# Mutating a minibinder against an Acinetobacter Fis family protein

The target was a Fis family regulatory protein from Acinetobacter, or possibly one domain of it. Its site combined an exposed strand edge, a largely hydrophobic helical surface and an adjoining loop.

Target sequence: MVTATQKNVLNIDVEKVVEILRDNKGKAYNALLVEFEKVMLEETLVMTRGNQTRAAEVLGLNRGTLRKKISYLSSYRATIKAQEQIHEQ

Starting 70-residue minibinder: SLEFNIGGYRISLEELQRKAAALKEESKGESPEETFEKAFSRARKEVTSDDIAAAIAMFLLLYVRFMEDQ

Computed backbone of the complex, before any changes:
Amino acid sequence: MVTATQKNVLNIDVEKVVEILRDNKGKAYNALLVEFEKVMLEETLVMTRGNQTRAAEVLGLNRGTLRKKISYLSSYRATIKAQEQIHEQ
Amino acid sequence: SLEFNIGGYRISLEELQRKAAALKEESKGESPEETFEKAFSRARKEVTSDDIAAAIAMFLLLYVRFMEDQ
């Protein structure tokens, strides 16, 4: 859905978004929200060089909320990475 | 200075935040479909493609949801 190809510019895949909108309102919407959240957190942390307090200010979130979202994302990525390394059968 | 490119339509993070805040205030008491149609109609004033306008509207609704912490 979202790709970074230029410094500080994120490209949105319009075809993918429209496809998801056509599909299923509730479940498709939640999947979009998770991906959107991932991109916003990652790119803002890059902009602030990992400074979570500044990232929260940029995004308009309180710091506790930002930390919870980052923790969820980090846990998810660690799980995916571990599965990829064990995938060799 | 984060910026989004939605099929050629460019919007800064700051502008996205302002539009999402306005949409949230204006959508009190509306159904989700009514809010989407309002955002879509508004986006069509800035772009001519229905697909791009729909993507803009969805992006705005996602940001409103991203800001809510429940």
């Amino acid at each position: 859905m979202v790709t970074a190809t230029q410094k500080n510019v994120l490209n949105i895949d319009v075809e993918k978004v429209v496809e998801i909108l056509r599909d299923n309102k509730g479940k498709a919407y939640n999947a979009l929200l998770v991906e959107f959240e991932k991109v916003m957190l990652e790119e803002t942390l890059v902009m602030t060089r990992g400074n979570q307090t500044r990232a929260a200010e940029v995004l308009g979130l309180n710091r506790g909320t930002l930390r919870k979202k980052i923790s969820y994302l980090s846990s998810y990525r660690a799980t995916i990475k571990a599965q990829e390394q064990i995938h060799e059968q | 200075s984060l910026e989004f490119n939605i099929g050629g339509y460019r919007i800064s993070l700051e502008e996205l935040q302002r539009k999402a805040a306005a949409l949230k205030e204006e959508s009190k008491g509306e159904s989700p479909e009514e809010t989407f149609e309002k955002a879509f109609s508004r986006a069509r004033k800035e772009v001519t493609s229905d697909d791009i306008a729909a993507a803009i509207a969805m992006f705005l609704l996602l940001y409103v949801r991203f800001m809510e912490d429940q």

The binder paired its strand with the target's and laid its third helix across the hydrophobic surface. All structures and binding outcomes here were predicted by computer, not measured. Each variant was built on the best design so far, called the reference, and all mutations were in the binder.

## L2->M/Q70->N

Carrying L2->M/Q70->N, the binder was predicted to attach more firmly, and it became the reference. Just ahead of the binder's strand, M2 kept target L10, E43 and M47 and traded target N8 for M40, which binder Y63 stopped touching. Position 70, the C-terminus, had no stable contact before or after. Flexible methionine may have fitted the greasy patch better, but neither mutation was tested alone.

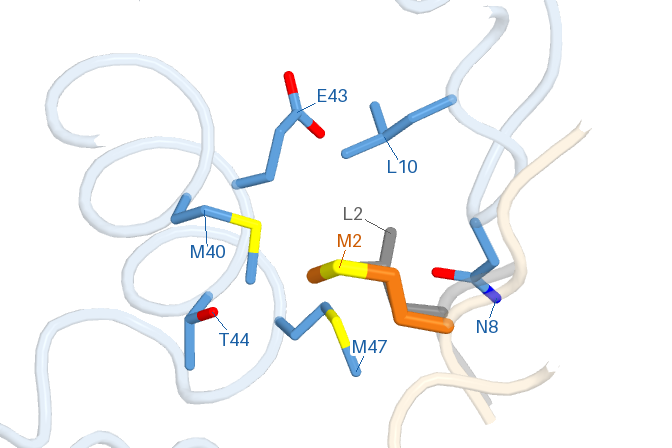
L2->M near target L10, M40, E43 and M47, with the old side chain gray, the new one orange and target residues blue. The close-ups each come from a single predicted structure, whose polar contacts are dashed; the description keeps to bonds found in a majority of the models.

## L13->I/D69->P

With L13->I/D69->P in place, predicted binding roughly matched the reference, which was retained. In the first helix, binder I13 added target L59 to its contact with V58. In the tail, proline gave up a salt bridge to target K68, and binder M2 lost target M40. Gains and losses may have cancelled.

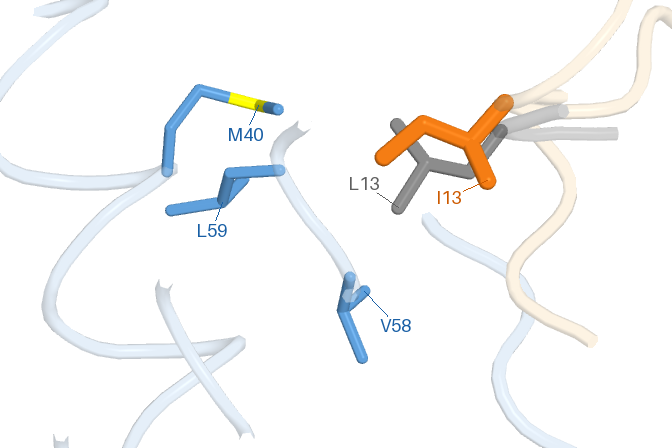
L13->I beside target M40, V58 and L59.

## A54->Y/R65->F

What A54->Y/R65->F did, basically, was reduce predicted binding, so this third-helix pair was dropped. Binder Y54 rested against target L21, which alanine had only grazed. Position 65 switched from target L33 to Y29, while binder M58 moved from target Y29 to L32. The rings seemed mostly to reshuffle contacts, with no clear cause for the decline.

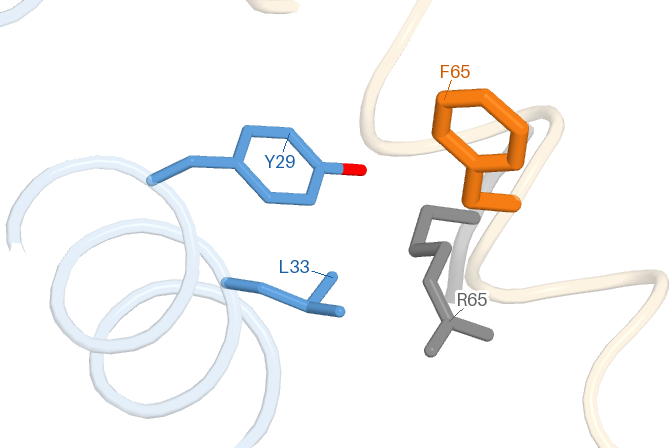
R65->F with target Y29 and L33.

## F36->V/A55->Y

When F36->V/A55->Y was applied, modelled binding weakened sharply, and the pair was discarded. In the second helix, valine no longer reached target L21. Binder Y55 kept target V14 but exchanged V17 for V18, and binder M2 and F66 both lost target M40. A tyrosine may have been too bulky against those valines, though the lost phenylalanine could also have mattered.

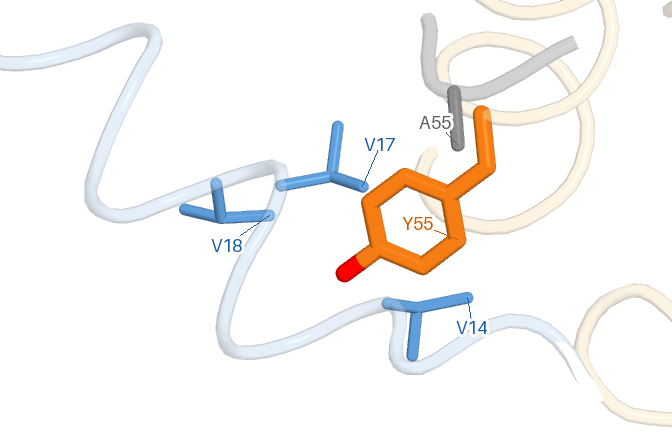
A55->Y against target V14, V17 and V18.

## N70->W

The N70->W variant's predicted interaction lost strength against the reference, so asparagine stayed. Tryptophan gave the previously unengaged terminus contacts with target K68 and Y72. Among other shifts, however, binder M2 left target M40 and E43, and binder Q17 lost its hydrogen bond to the target V58 backbone. Accommodating the ring may have disturbed more useful contacts.

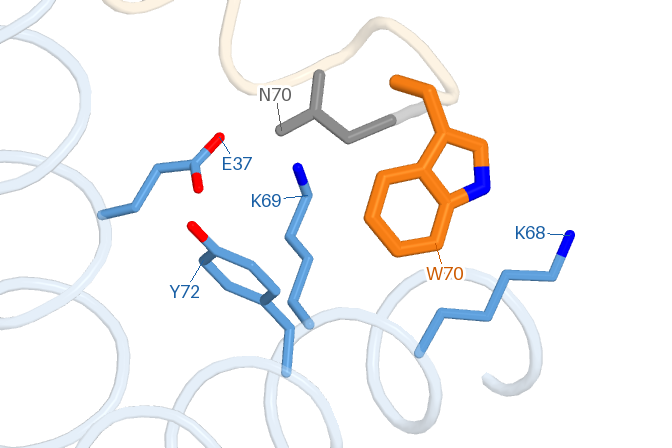
N70->W near target E37, K68, K69 and Y72.

## F4->N/F59->Q

Carrying F4->N/F59->Q, the binder was expected to hold far less firmly, and the reference stood. On the binder's strand, F4 had covered target L10 and M40, while third-helix F59 had covered target I12 and F36. The variant could not be placed reliably, so its contacts were unknown. Polar amides probably made poor partners for this nonpolar surface.

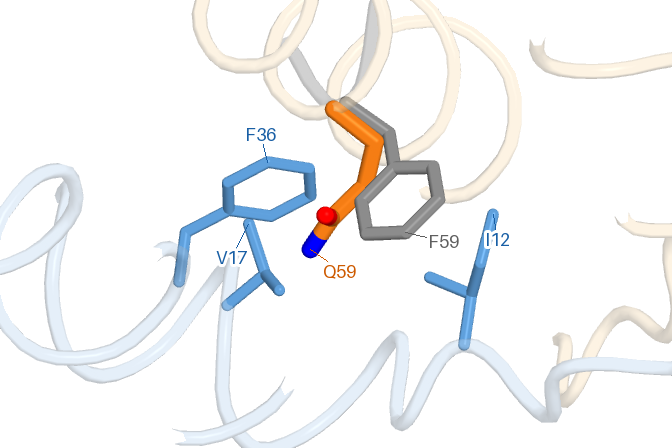
F59->Q with target I12, V17 and F36.

## A55->T

With A55->T in place, the binder outperformed the reference in predicted binding and replaced it. Threonine touched the same target residues as alanine, V14 and V17, so no new partner explained the gain. Its small branched side chain perhaps filled the space more snugly, without tyrosine's bulk.

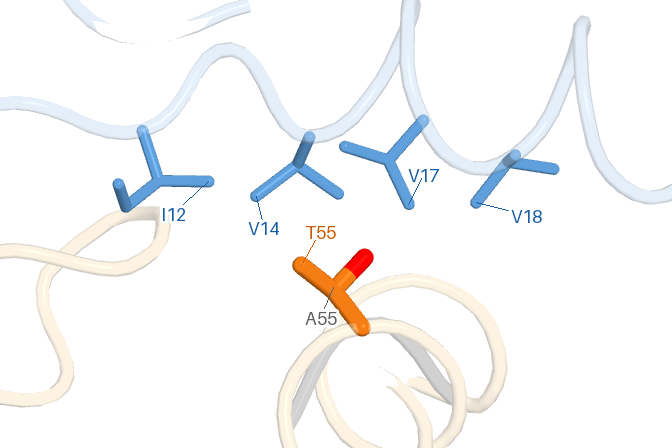
A55->T among target I12, V14, V17 and V18.

## E3->F/R65->F

E3->F/R65->F basically left predicted binding as it was and was not kept. Binder position 3 still paired with target N8 and L10 through backbone hydrogen bonds, which either residue could supply. Binder F65 stayed against target Y29 and L33 but lacked arginine's hydrogen bond to that tyrosine, which also lost contact with binder L62.

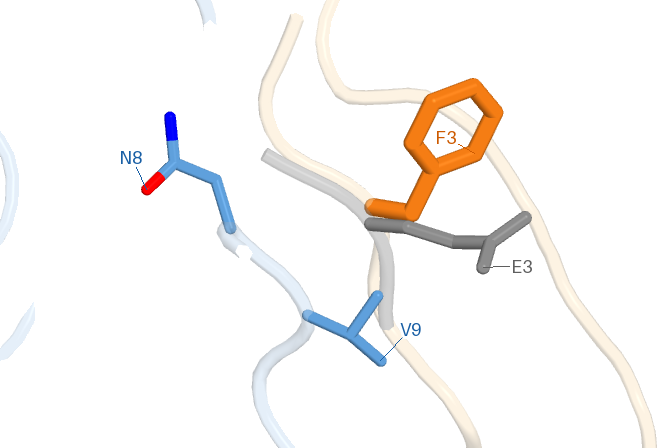
E3->F alongside target N8 and V9.

## F4->W/T55->L/L62->I/F66->M

When F4->W/T55->L/L62->I/F66->M was applied, computed binding fell steeply, and the set was rejected. Binder W4 added target I12, and binder L55 added target F36. Binder I62 abandoned target Y29, L32 and L33 for E37 and M40, while binder M66 kept only target L59 and L61 from phenylalanine's broad footprint. This suggested a displaced third helix, with no single mutation clearly responsible.

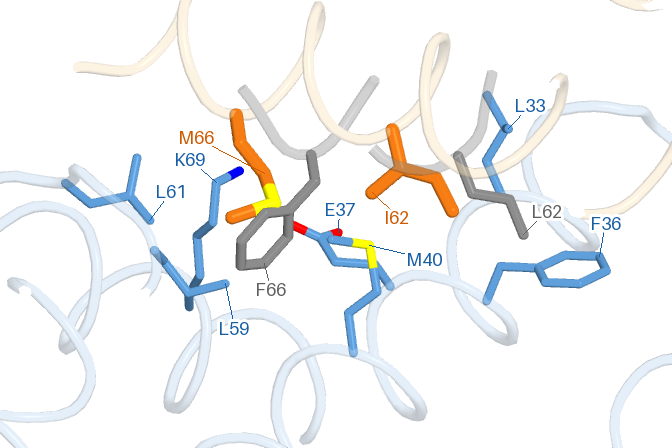
F66->M and L62->I with target L33, F36, E37, M40, L59 and L61.

## F59->V/F66->M

The modelled interaction of the F59->V/F66->M variant gained strength, making it the new reference. Binder V59 still met target I12 and F36, though no longer M1, and binder F4 now reached target I12 too. Binder M66 released target F36, L59 and L61 but kept E37, M40 and K69. Smaller hydrophobic side chains may have let the helix settle better. Methionine at 66 also sat differently than in the previous variant, a reminder that contacts depend on neighbouring mutations.

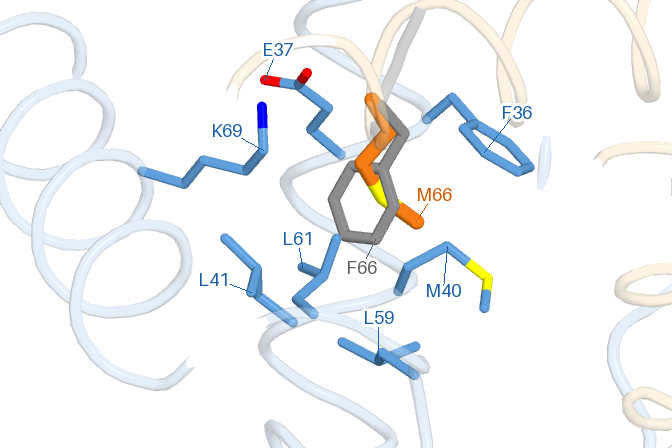
F66->M amid target F36, E37, M40, L59, L61 and K69.

## P32->L/K38->R

Carrying P32->L/K38->R, the binder was predicted to attach about as firmly, so the reference remained. In the second helix, leucine gained a contact with target Y29 that proline had lacked, while position 38 stayed off the interface. The extra contact apparently added little.

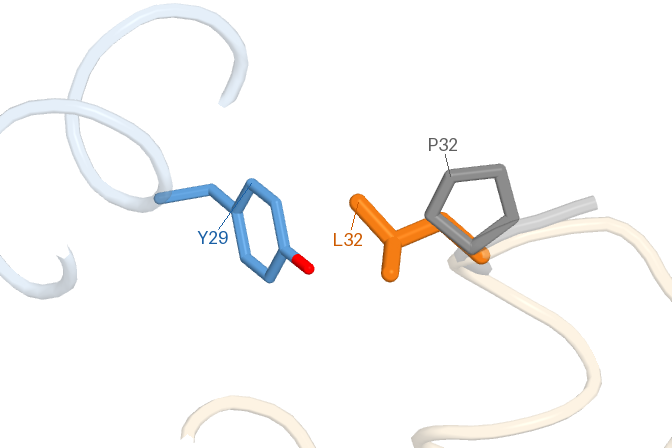
P32->L next to target Y29.

## L13->W/Q17->L/L62->Y/M66->A

With L13->W/Q17->L/L62->Y/M66->A in place, the binder underperformed in the prediction and was set aside. Binder W13 gained a hydrogen bond to the target V58 backbone, but leucine at 17 could not replace glutamine's bonds to target V58 and L59. Binder Y62 left target Y29, L32 and L33 and took up E37 and M40, which alanine at 66 no longer reached. Isoleucine at 62 had shifted similarly, hinting that leucine helped position this helix.

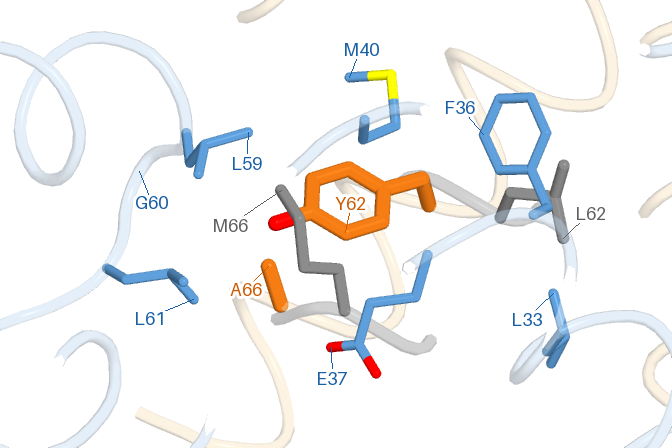
L62->Y and M66->A near target L33, F36, E37, M40 and L59.

## I6->N

What I6->N did was cut predicted binding drastically, so isoleucine stayed. Asparagine lost the strand's side-chain contact with target I12. Binder Y9 now paired with that residue's backbone, and binder M2 came away from target L10, M40 and E43. The hydrophobic side chain had probably helped keep the two strands in register.

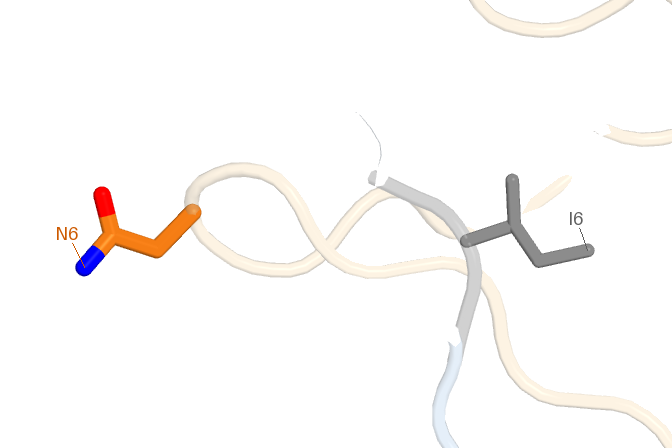
I6->N with the old binder overlaid on the new pose and no target residue close enough to draw.

## E30->L/P32->L/L60->V/R65->K

When E30->L/P32->L/L60->V/R65->K was applied, modelled binding strengthened, and all four entered the reference. Binder L32 again met target Y29, and binder K65 touched target L33 as arginine had. Loop position 30 and third-helix position 60 made no lasting target contact before or after. Since P32->L had appeared in a neutral pair, the contacts did not readily explain this gain.

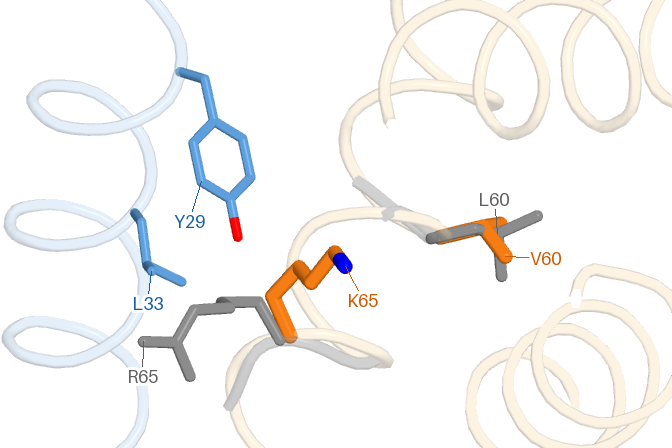
R65->K and L60->V with target Y29 and L33.

## F36->E

The F36->E variant roughly kept the reference's predicted strength and was not adopted. Glutamate gave up the ring's contact with target L21 and only brushed target K25 and Y29. The ring thus looked dispensable here, pointing toward A55->Y as the trouble in the earlier pair, although the background had since changed.

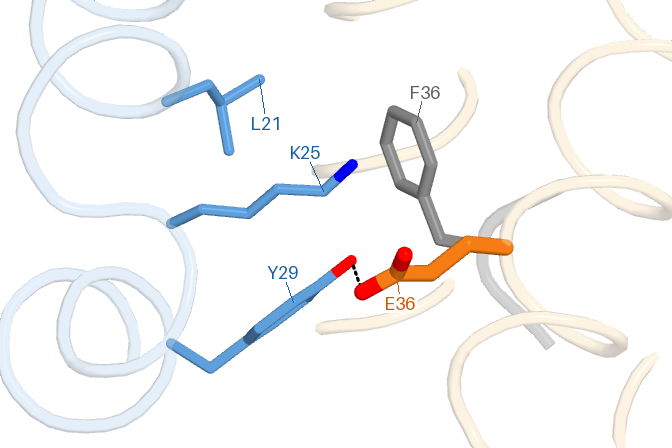
F36->E near target L21, K25 and Y29.

## M2->L/D51->E/Y63->L/M66->F

Carrying M2->L/D51->E/Y63->L/M66->F, the binder was expected to attach less firmly and was not kept. Binder L2 lost target E43 and M47. In the third helix, E51 lost aspartate's salt bridge to target R22, and L63 lost tyrosine's hydrogen bond to the target L59 backbone. Binder F66 spread onto target F36, L41, L59 and L61, but the wider packing apparently did not compensate.

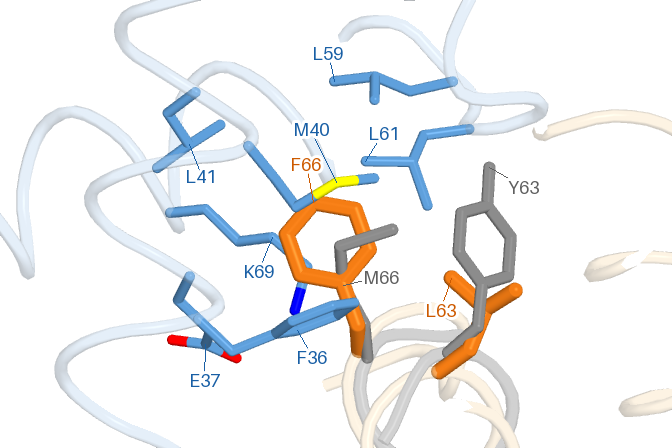
M66->F and Y63->L with target F36, E37, M40, L59, L61 and K69.

## S1->M/N70->S

With S1->M/N70->S in place, predicted binding fell short of the reference, which stayed. The binder's N-terminus only skimmed the target either way. By now, binder N70 was hydrogen bonding to target G60, N62 and T65, whereas serine merely grazed target K68. Binder D69 also lost its backbone bond to target T65. Serine was probably too short to sustain this network.

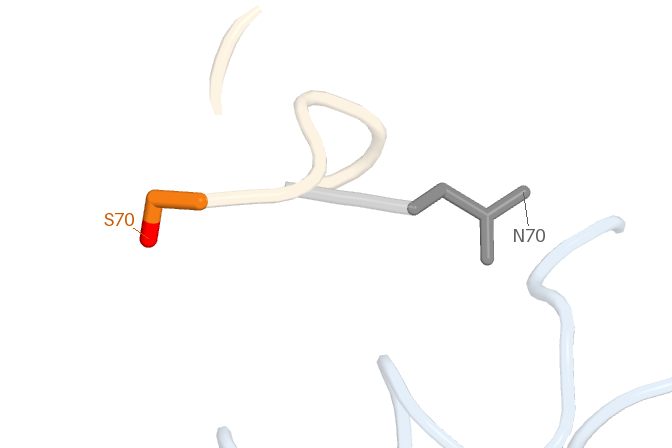
N70->S with the old binder superimposed on the new pose and no target residue within drawing range.

## The final design and what the target wants

The best design was the reference established by E30->L/P32->L/L60->V/R65->K. It also carried L2->M, A55->T, F59->V, F66->M and Q70->N, and was predicted to bind far better than the start, with a confidently modelled interface.

Final sequence: SMEFNIGGYRISLEELQRKAAALKEESKGLSLEETFEKAFSRARKEVTSDDIAATIAMVVLLYVKMMEDN

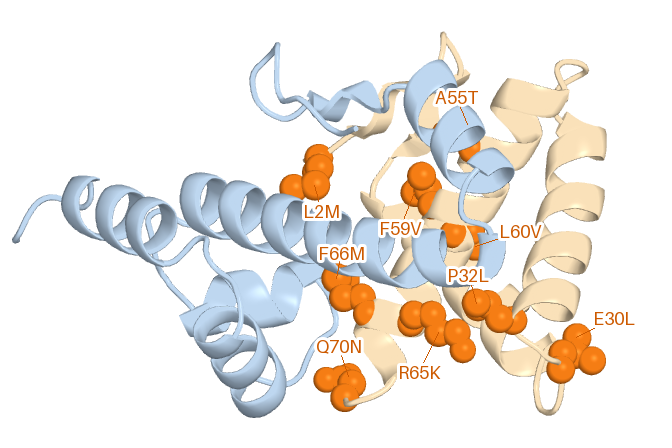
The final complex, with the target pale blue, the binder pale orange and side chains that differ from the start as orange spheres.

The predictions favored a binder strand paired with target N8, L10 and I12 and backed by hydrophobic side chains at binder positions 2, 4 and 6, with the cleanest evidence for I6. Along the binder's third helix, they favored compact T55 against target V14 and V17, leucine at 62 against target Y29, L32, L33 and F36, and modest hydrophobic residues at 59 and 66. Of those helix choices, only T55 was tested alone.

Around that core, combined mutations suggested keeping polar partners: binder D51 for target R22, binder Q17 and Y63 for the backbone around target L59, and binder N70 for the target loop. Binder positions 3, 36 and 65 looked more tolerant. The predictions argued against polar replacements in the hydrophobic core, bulky residues at 55 or 70, and extra packing that came at the cost of established contacts.